# Minibinder variants against a Tox-PAAR-like domain

A loop phenylalanine, the second of an adjacent pair, is the landmark of this site on the target, a Tox-PAAR-like domain-containing protein from Pseudomonadota. Nearby lie another loop, a strand and a helical surface. The binder is a helical minibinder of 92 residues.

Target sequence: MASCSPFNVPFTGGAQDLFIKIASLIHQNGGTISGGPAGGSFSVGTPIGTVAGTFSVNGQVCTVTITQRPFFLPCSAIQSFVQSHIPTIVQANILDF

Starting binder sequence: SFRELMADLRMAGAISLGLLPIIDMIERDGYASPRLERFRVKFKELYEKSKVLVKERDPEKIRAFNREYDKAAGDFGVYYLALLFEIQLANN

Co-folded model of the target and the binder:
Amino acid sequence: MASCSPFNVPFTGGAQDLFIKIASLIHQNGGTISGGPAGGSFSVGTPIGTVAGTFSVNGQVCTVTITQRPFFLPCSAIQSFVQSHIPTIVQANILDF
Amino acid sequence: SFRELMADLRMAGAISLGLLPIIDMIERDGYASPRLERFRVKFKELYEKSKVLVKERDPEKIRAFNREYDKAAGDFGVYYLALLFEIQLANN
């Protein structure tokens, strides 16, 4: 099992609004997500492998646990992308789309 | 352990080689760039280094190589994830 230690993602705004936006991004990439704003699981297939994991929300912090990743895709890259780039991508989608 | 160190080395070499056709695919999809070419050159170099290190079996050089590979793979991973989401938005 190619997993990562859990990491925290602070967010602003409502958990339901965040869930809807992230689910849309996951579905646009051919992935799946289950559960709801308080927690669940996700899976995104890419041409180079699957990224899958679980999440749970407590207050304004989302804890993410990666349970499957491509061998070449380090945990640090996934964590950095999610913590630094996902909020920007979500904000850009709101403004542009 | 040394056995684990050698397994990591062989995996890094195999992945470095396997990333080359993926980079080709990204370029054919219209996303060629100097940065993507630098990644191609880097992974080709890492693959060639890995073949030498498998024969030499020098633990210190292998540990240094594994760190070099981890940095390159991390950098490419962030680059690829960012590209993937932007490609999806542009194609909607």

All structures and outcomes here are computed predictions, with no binding measured. Each round mutates the template, meaning the best design so far.

Round 1. Y69W and G77Y alter binder helix 3, where Tyr69 has no steady partner and Gly77 grazes target Leu73 and Ala77. The predicted outcome is a large loss of binding, and both are dropped. The variant has no reliable pose. A ring at position 77 may not fit so near the target, though neither mutation is tested alone.

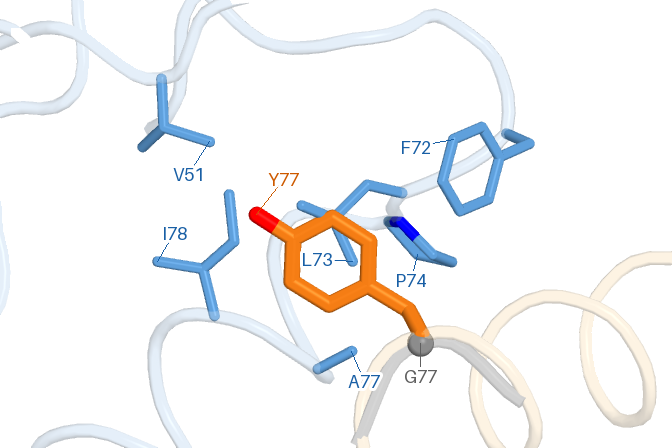
G77Y overlaid on the template's pose, with the old residue gray, the new one orange, and target residues including Leu73, Pro74 and Ala77 blue. Throughout, dashed lines are the polar contacts of just the one model drawn; the text goes by what most predictions agree on, which may be fewer bonds.

Round 2. A82N replaces a helix 3 alanine that just reaches target Phe81. Predicted affinity shows no real departure from the template, which stays. Asn82 hydrogen-bonds to target His85, while binder Phe85 loses contact with target Asn29, so the changes may cancel.

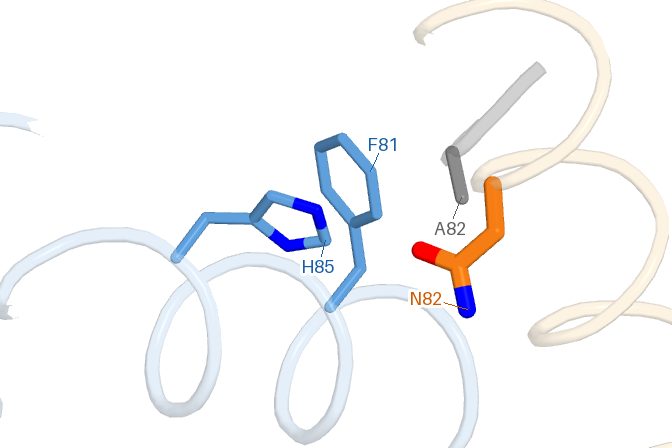
A82N beside target Phe81 and His85.

Round 3. L84Q and Q88S change helix 3, where Leu84 rests on target Thr46, and Gln88 lies against target Gln28 and Asn29, hydrogen-bonding to the former's backbone. The variant gives a predicted affinity loss and is set aside. No dependable pose emerges, so contacts cannot show which mutation is responsible.

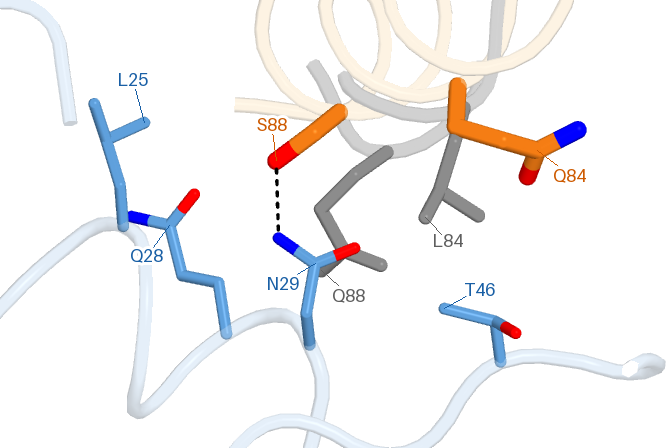
Q88S and L84Q with target Gln28, Asn29 and Thr46.

Round 4. M11E replaces a helix 1 methionine lying on target Phe71, and F85S removes a helix 3 ring touching target Leu25, Asn29 and Phe81. If we introduce both, we see looser predicted binding, so the template stands. The pose is uncertain, but polar side chains probably cover these largely hydrophobic patches poorly.

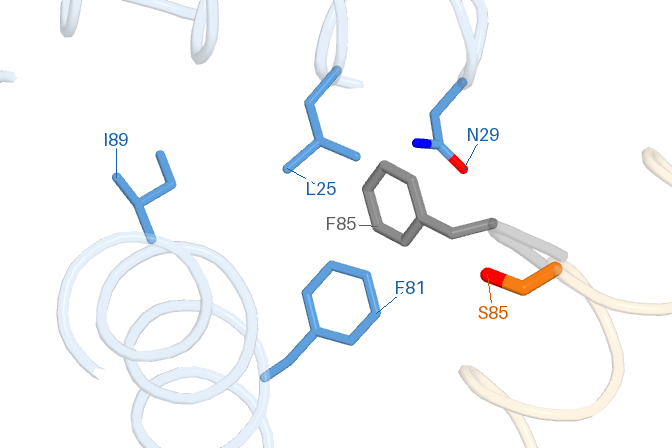
F85S with target Leu25, Asn29 and Phe81.

Round 5. G74H replaces a helix 3 glycine skimming target Pro74 and Ala77, while Q88S shortens the glutamine against target Gln28 and Asn29. The pair is worth a look, because it greatly improves predicted binding, and both enter the template. His74 rests on target Ser76 and hydrogen-bonds to it. Ser88 keeps the backbone bond to target Gln28 and adds a bond to Asn29. Either new polar contact could contribute.

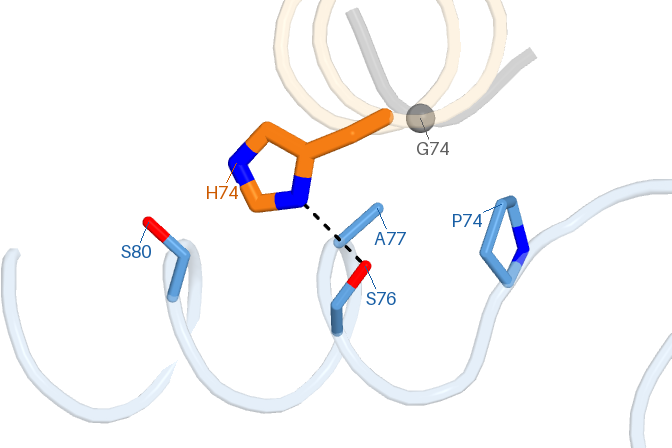
G74H with target Pro74, Ser76 and Ala77.

Round 6. G77Y and L89R change helix 3 residues in light contact with the target, Gly77 at Leu73 and Ala77, and Leu89 at Leu25 and Gln28. Against the template, the variant loses heavily on predicted affinity and is discarded. It cannot be placed reliably. Tyr77, shared with round 1, again suggests crowding.

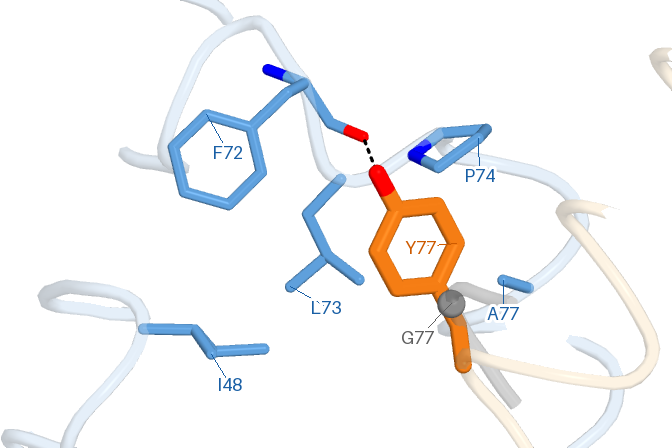
G77Y with target Phe72, Leu73, Pro74 and Ala77.

Round 7. H74N exchanges the binder histidine that leans on and bonds to target Ser76. The outcome is a predicted loss of binding, so His74 stays. Asn74 still bonds to Ser76, and it also touches target Ala77 and bonds to its backbone. The ring's fit against Ser76 may matter more than an added hydrogen bond.

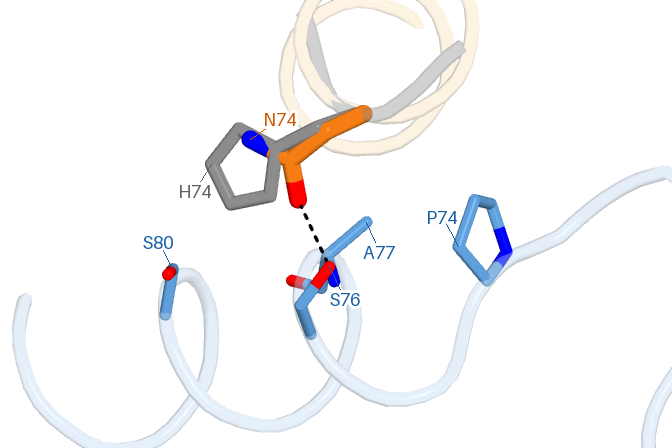
H74N with target Ser76 and Ala77.

Round 8. F85W enlarges the binder ring on target Leu25, Phe81 and His85, and L89W replaces the leucine brushing target Leu25 and Gln28. Predicted affinity is about level with the template, and neither is kept. Trp85 retains its partners and adds target Ile89, while Trp89 reaches target Phe97. Binder Ser88 loses its bond to target Gln28, perhaps offsetting the extra packing.

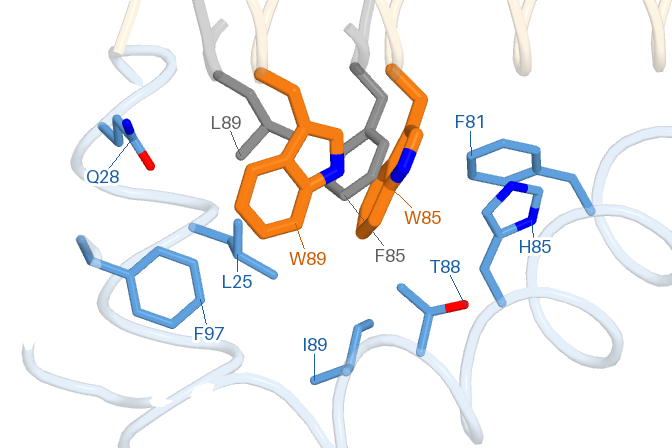
F85W and L89W with target Leu25, Phe81, His85, Ile89 and Phe97.

Round 9. G77A adds a methyl group where the binder grazes target Leu73 and Ala77, and A82E replaces the alanine just touching target Phe81. The variant gives a large predicted affinity loss and is dropped. The new alanine makes only faint contact, while Glu82 meets Phe81 and bonds to target His85. Binder Leu81 loses target Ile78, and Ser88 loses its bond to target Gln28. The methyl may push the helix outward, or the charge may be costly to bury.

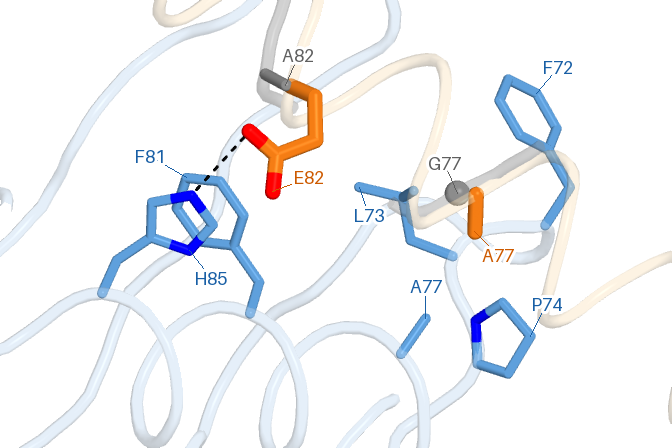
A82E and G77A with target Leu73, Ala77, Phe81 and His85.

Round 10. L84V shortens the binder leucine on target Thr46. If we introduce it, predicted binding holds steady, and the template is unchanged. Val84 still reaches Thr46, which binder Tyr80 now touches too, so leucine's length seems dispensable.

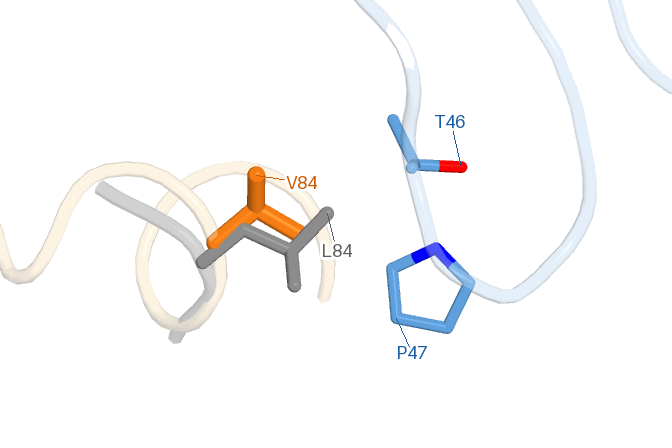
L84V with target Thr46 and Pro47.

Round 11. Y80I and L81Y alter neighbours in helix 3, where Tyr80 contacts target Ile48 and Leu81 nestles among target Leu73, Ile78 and Phe81. The pair deserves a look, because it severely impairs predicted binding. It yields no trustworthy pose and is not kept. Tyrosine may be too large and polar for the leucine's pocket, and losing the ring at position 80 may also hurt.

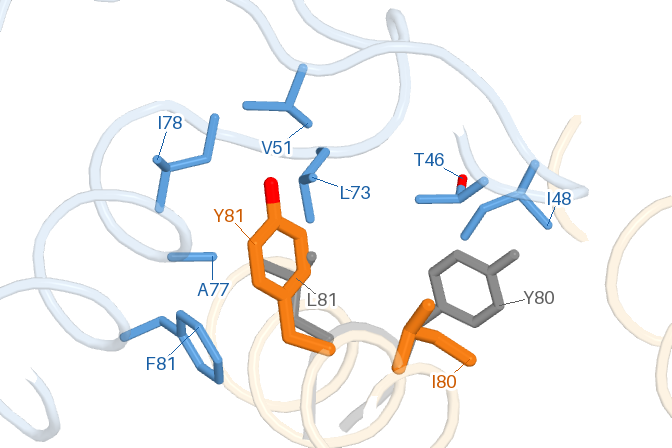
L81Y and Y80I with target Ile48, Leu73, Ile78 and Phe81.

Round 12. I22V trims a helix 1 residue touching target Ile48 and Phe72, and L81V trims the leucine among target Leu73, Ile78 and Phe81. Against the template, the variant loses badly on predicted affinity and is dropped. Its pose is unresolved, but the shorter valines plausibly leave gaps in the hydrophobic packing.

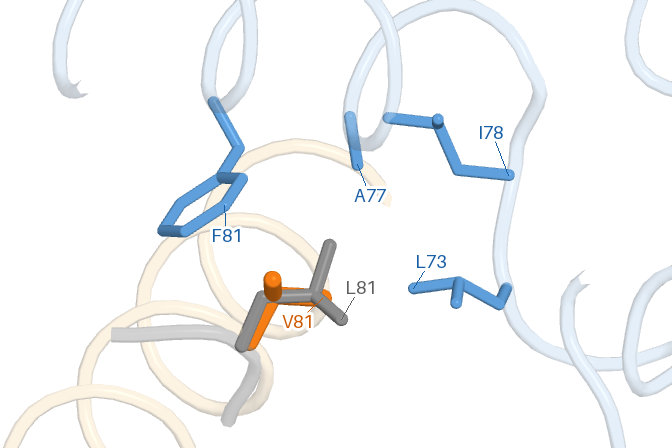
L81V with target Leu73, Ile78 and Phe81.

Round 13. A82Q lengthens the binder alanine at the edge of target Phe81. The outcome is a predicted gain in binding, and Gln82 joins the template. It hydrogen-bonds to target His85, although binder Ser88 loses its bond to target Gln28. Asparagine also bonds to His85 in round 2, on an earlier template and without benefit, so glutamine's longer, uncharged side chain may offer better geometry.

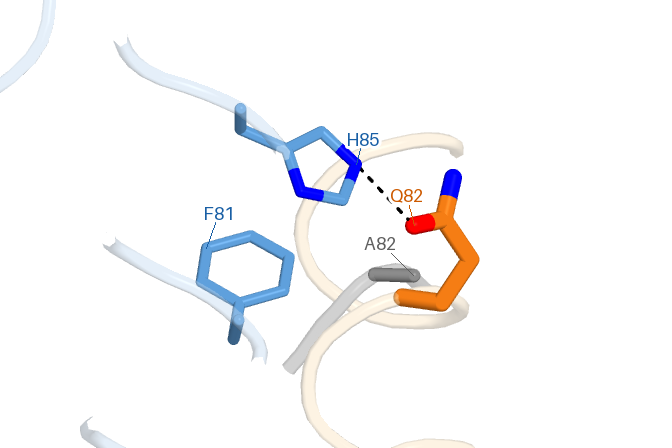
A82Q beside target Phe81 and His85.

Round 14. L81F replaces the binder leucine among target Leu73, Ile78 and Phe81, and L89Y changes one now lacking a steady partner. Predicted affinity declines steeply from the template, which stays. No reliable pose results. Phenylalanine is hydrophobic too, so the trouble may be its size or shape.

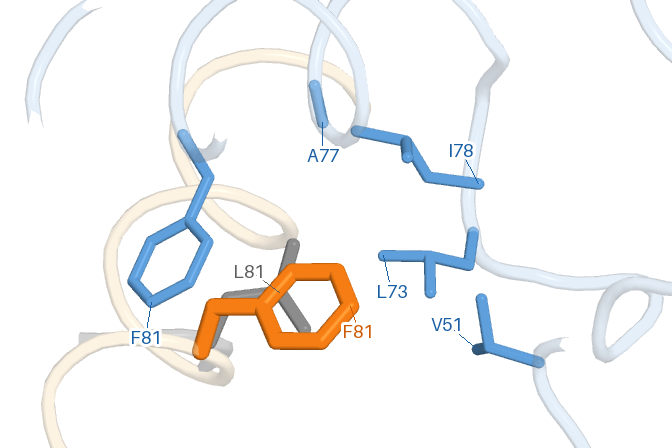
L81F with target Leu73, Ile78 and Phe81.

Round 15. L81F changes the same pocket leucine, while F85Y adds a hydroxyl to the binder ring on target Phe81 and His85. The variant gives a large predicted affinity loss and is discarded. Its placement is again uncertain. Suspicion falls on the shared L81F, though neither round isolates it.

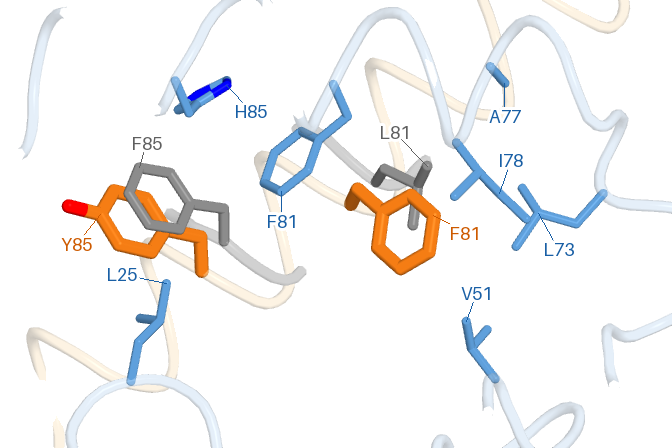
L81F and F85Y with target Leu73, Ile78, Phe81 and His85.

Round 16. L19T replaces a helix 1 leucine on target Phe72, and L84Q replaces a helix 3 leucine on target Thr46 and Pro47. If we introduce both, we see tighter predicted binding, and both are carried forward. Thr19 only brushes target Phe71 and Phe72, while Gln84 keeps Pro47. Binder Ile22 gains target Phe71, Met25 gains target Ile48, and Tyr80 bonds to target Thr46, though binder Asn92 loses a bond to target Gln28. The benefit may come from neighbours settling closer. L84Q also appears in the losing pair of round 3, so context probably matters.

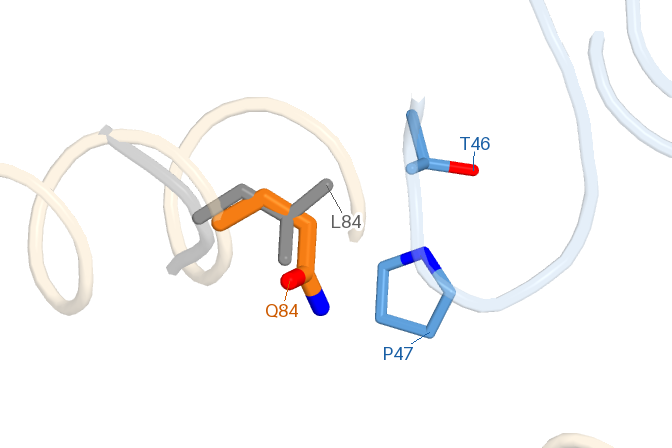
L84Q with target Thr46 and Pro47.

Round 17. L81P replaces the binder leucine held by target Leu73, Ile78 and Phe81. It is worth a look, because alone it sharply weakens predicted binding. The template stays. The variant adopts a different pose in which Pro81 has no steady contact. Proline probably both vacates the pocket and distorts helix 3.

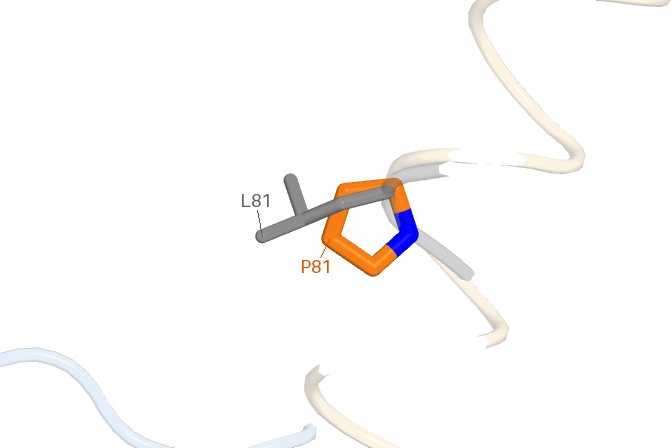
L81P, with the template binder overlaid on the variant's pose.

Round 18. G77L enlarges the binder glycine skimming target Leu73, Pro74 and Ala77, and L81T shrinks the leucine among target Leu73, Ile78 and Phe81. Against the template, the variant loses by a wide margin on predicted affinity and is dropped. With no dependable pose, crowding at position 77 and an underfilled pocket both remain plausible.

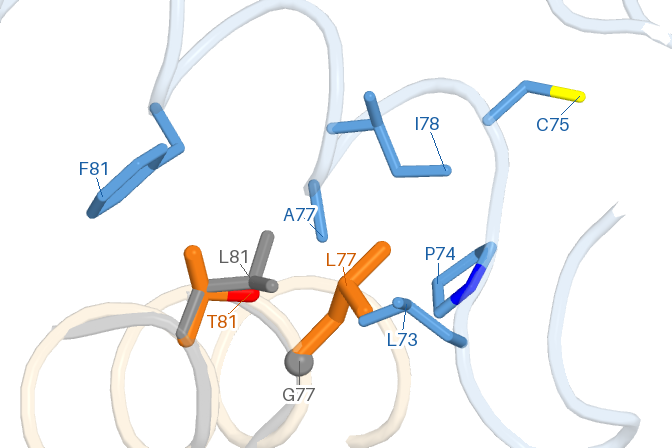
L81T and G77L overlaid on the template's pose, near target Leu73, Pro74, Ala77, Ile78 and Phe81.

Round 19. G77F and L81W put rings in place of the same binder glycine, beside target Leu73, Pro74 and Ala77, and the same pocket leucine. The predicted outcome is a large loss of binding, and neither is kept. The variant cannot be placed reliably, perhaps because the added bulk holds helix 3 off the target.

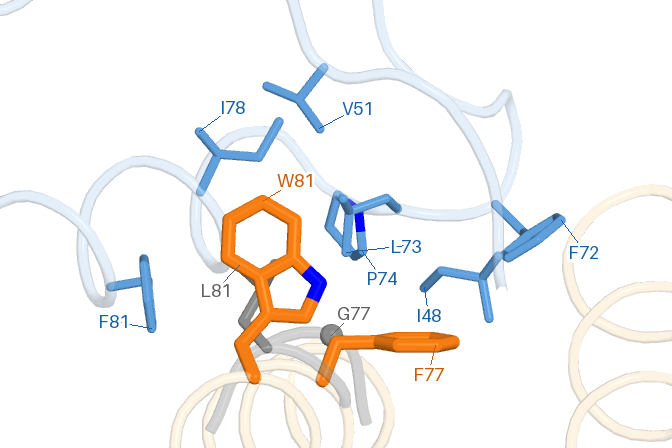
L81W and G77F with target Phe72, Leu73, Pro74, Ile78 and Phe81.

The best design is the round 16 variant, carrying L19T, G74H, A82Q, L84Q and Q88S. It is predicted to bind far better than the start, with a confidently modelled interface.

Final binder sequence: SFRELMADLRMAGAISLGTLPIIDMIERDGYASPRLERFRVKFKELYEKSKVLVKERDPEKIRAFNREYDKAAHDFGVYYLQLQFEISLANN

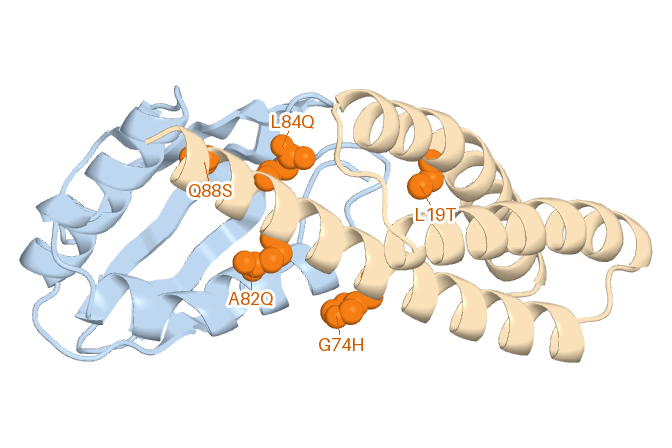
The whole final complex, with the target pale blue, the binder pale orange, and side chains that differ from the start as orange spheres.

The predictions favor a closely fitted hydrophobic centre, with binder Leu81 among target Leu73, Ile78 and Phe81, and glycine at binder position 77. Binder Ile15, Ile22, Met25, Phe76 and Tyr80 together cover the target's loop residues Ile48, Phe71 and Phe72. An aromatic ring at binder position 85 suits target Leu25, Phe81 and His85, and phenylalanine appears sufficient.

Around that centre, they favor uncharged hydrogen-bonding partners on the binder: His74 for target Ser76, Tyr80 for target Thr46, Gln82 for target His85 and Ser88 for target Asn29. Binder positions 19 and 84 can be polar, at least together. The main things to avoid are adding a side chain at binder position 77 and replacing Leu81. Every variant that does either is predicted to bind far worse, although only L81P is tested alone.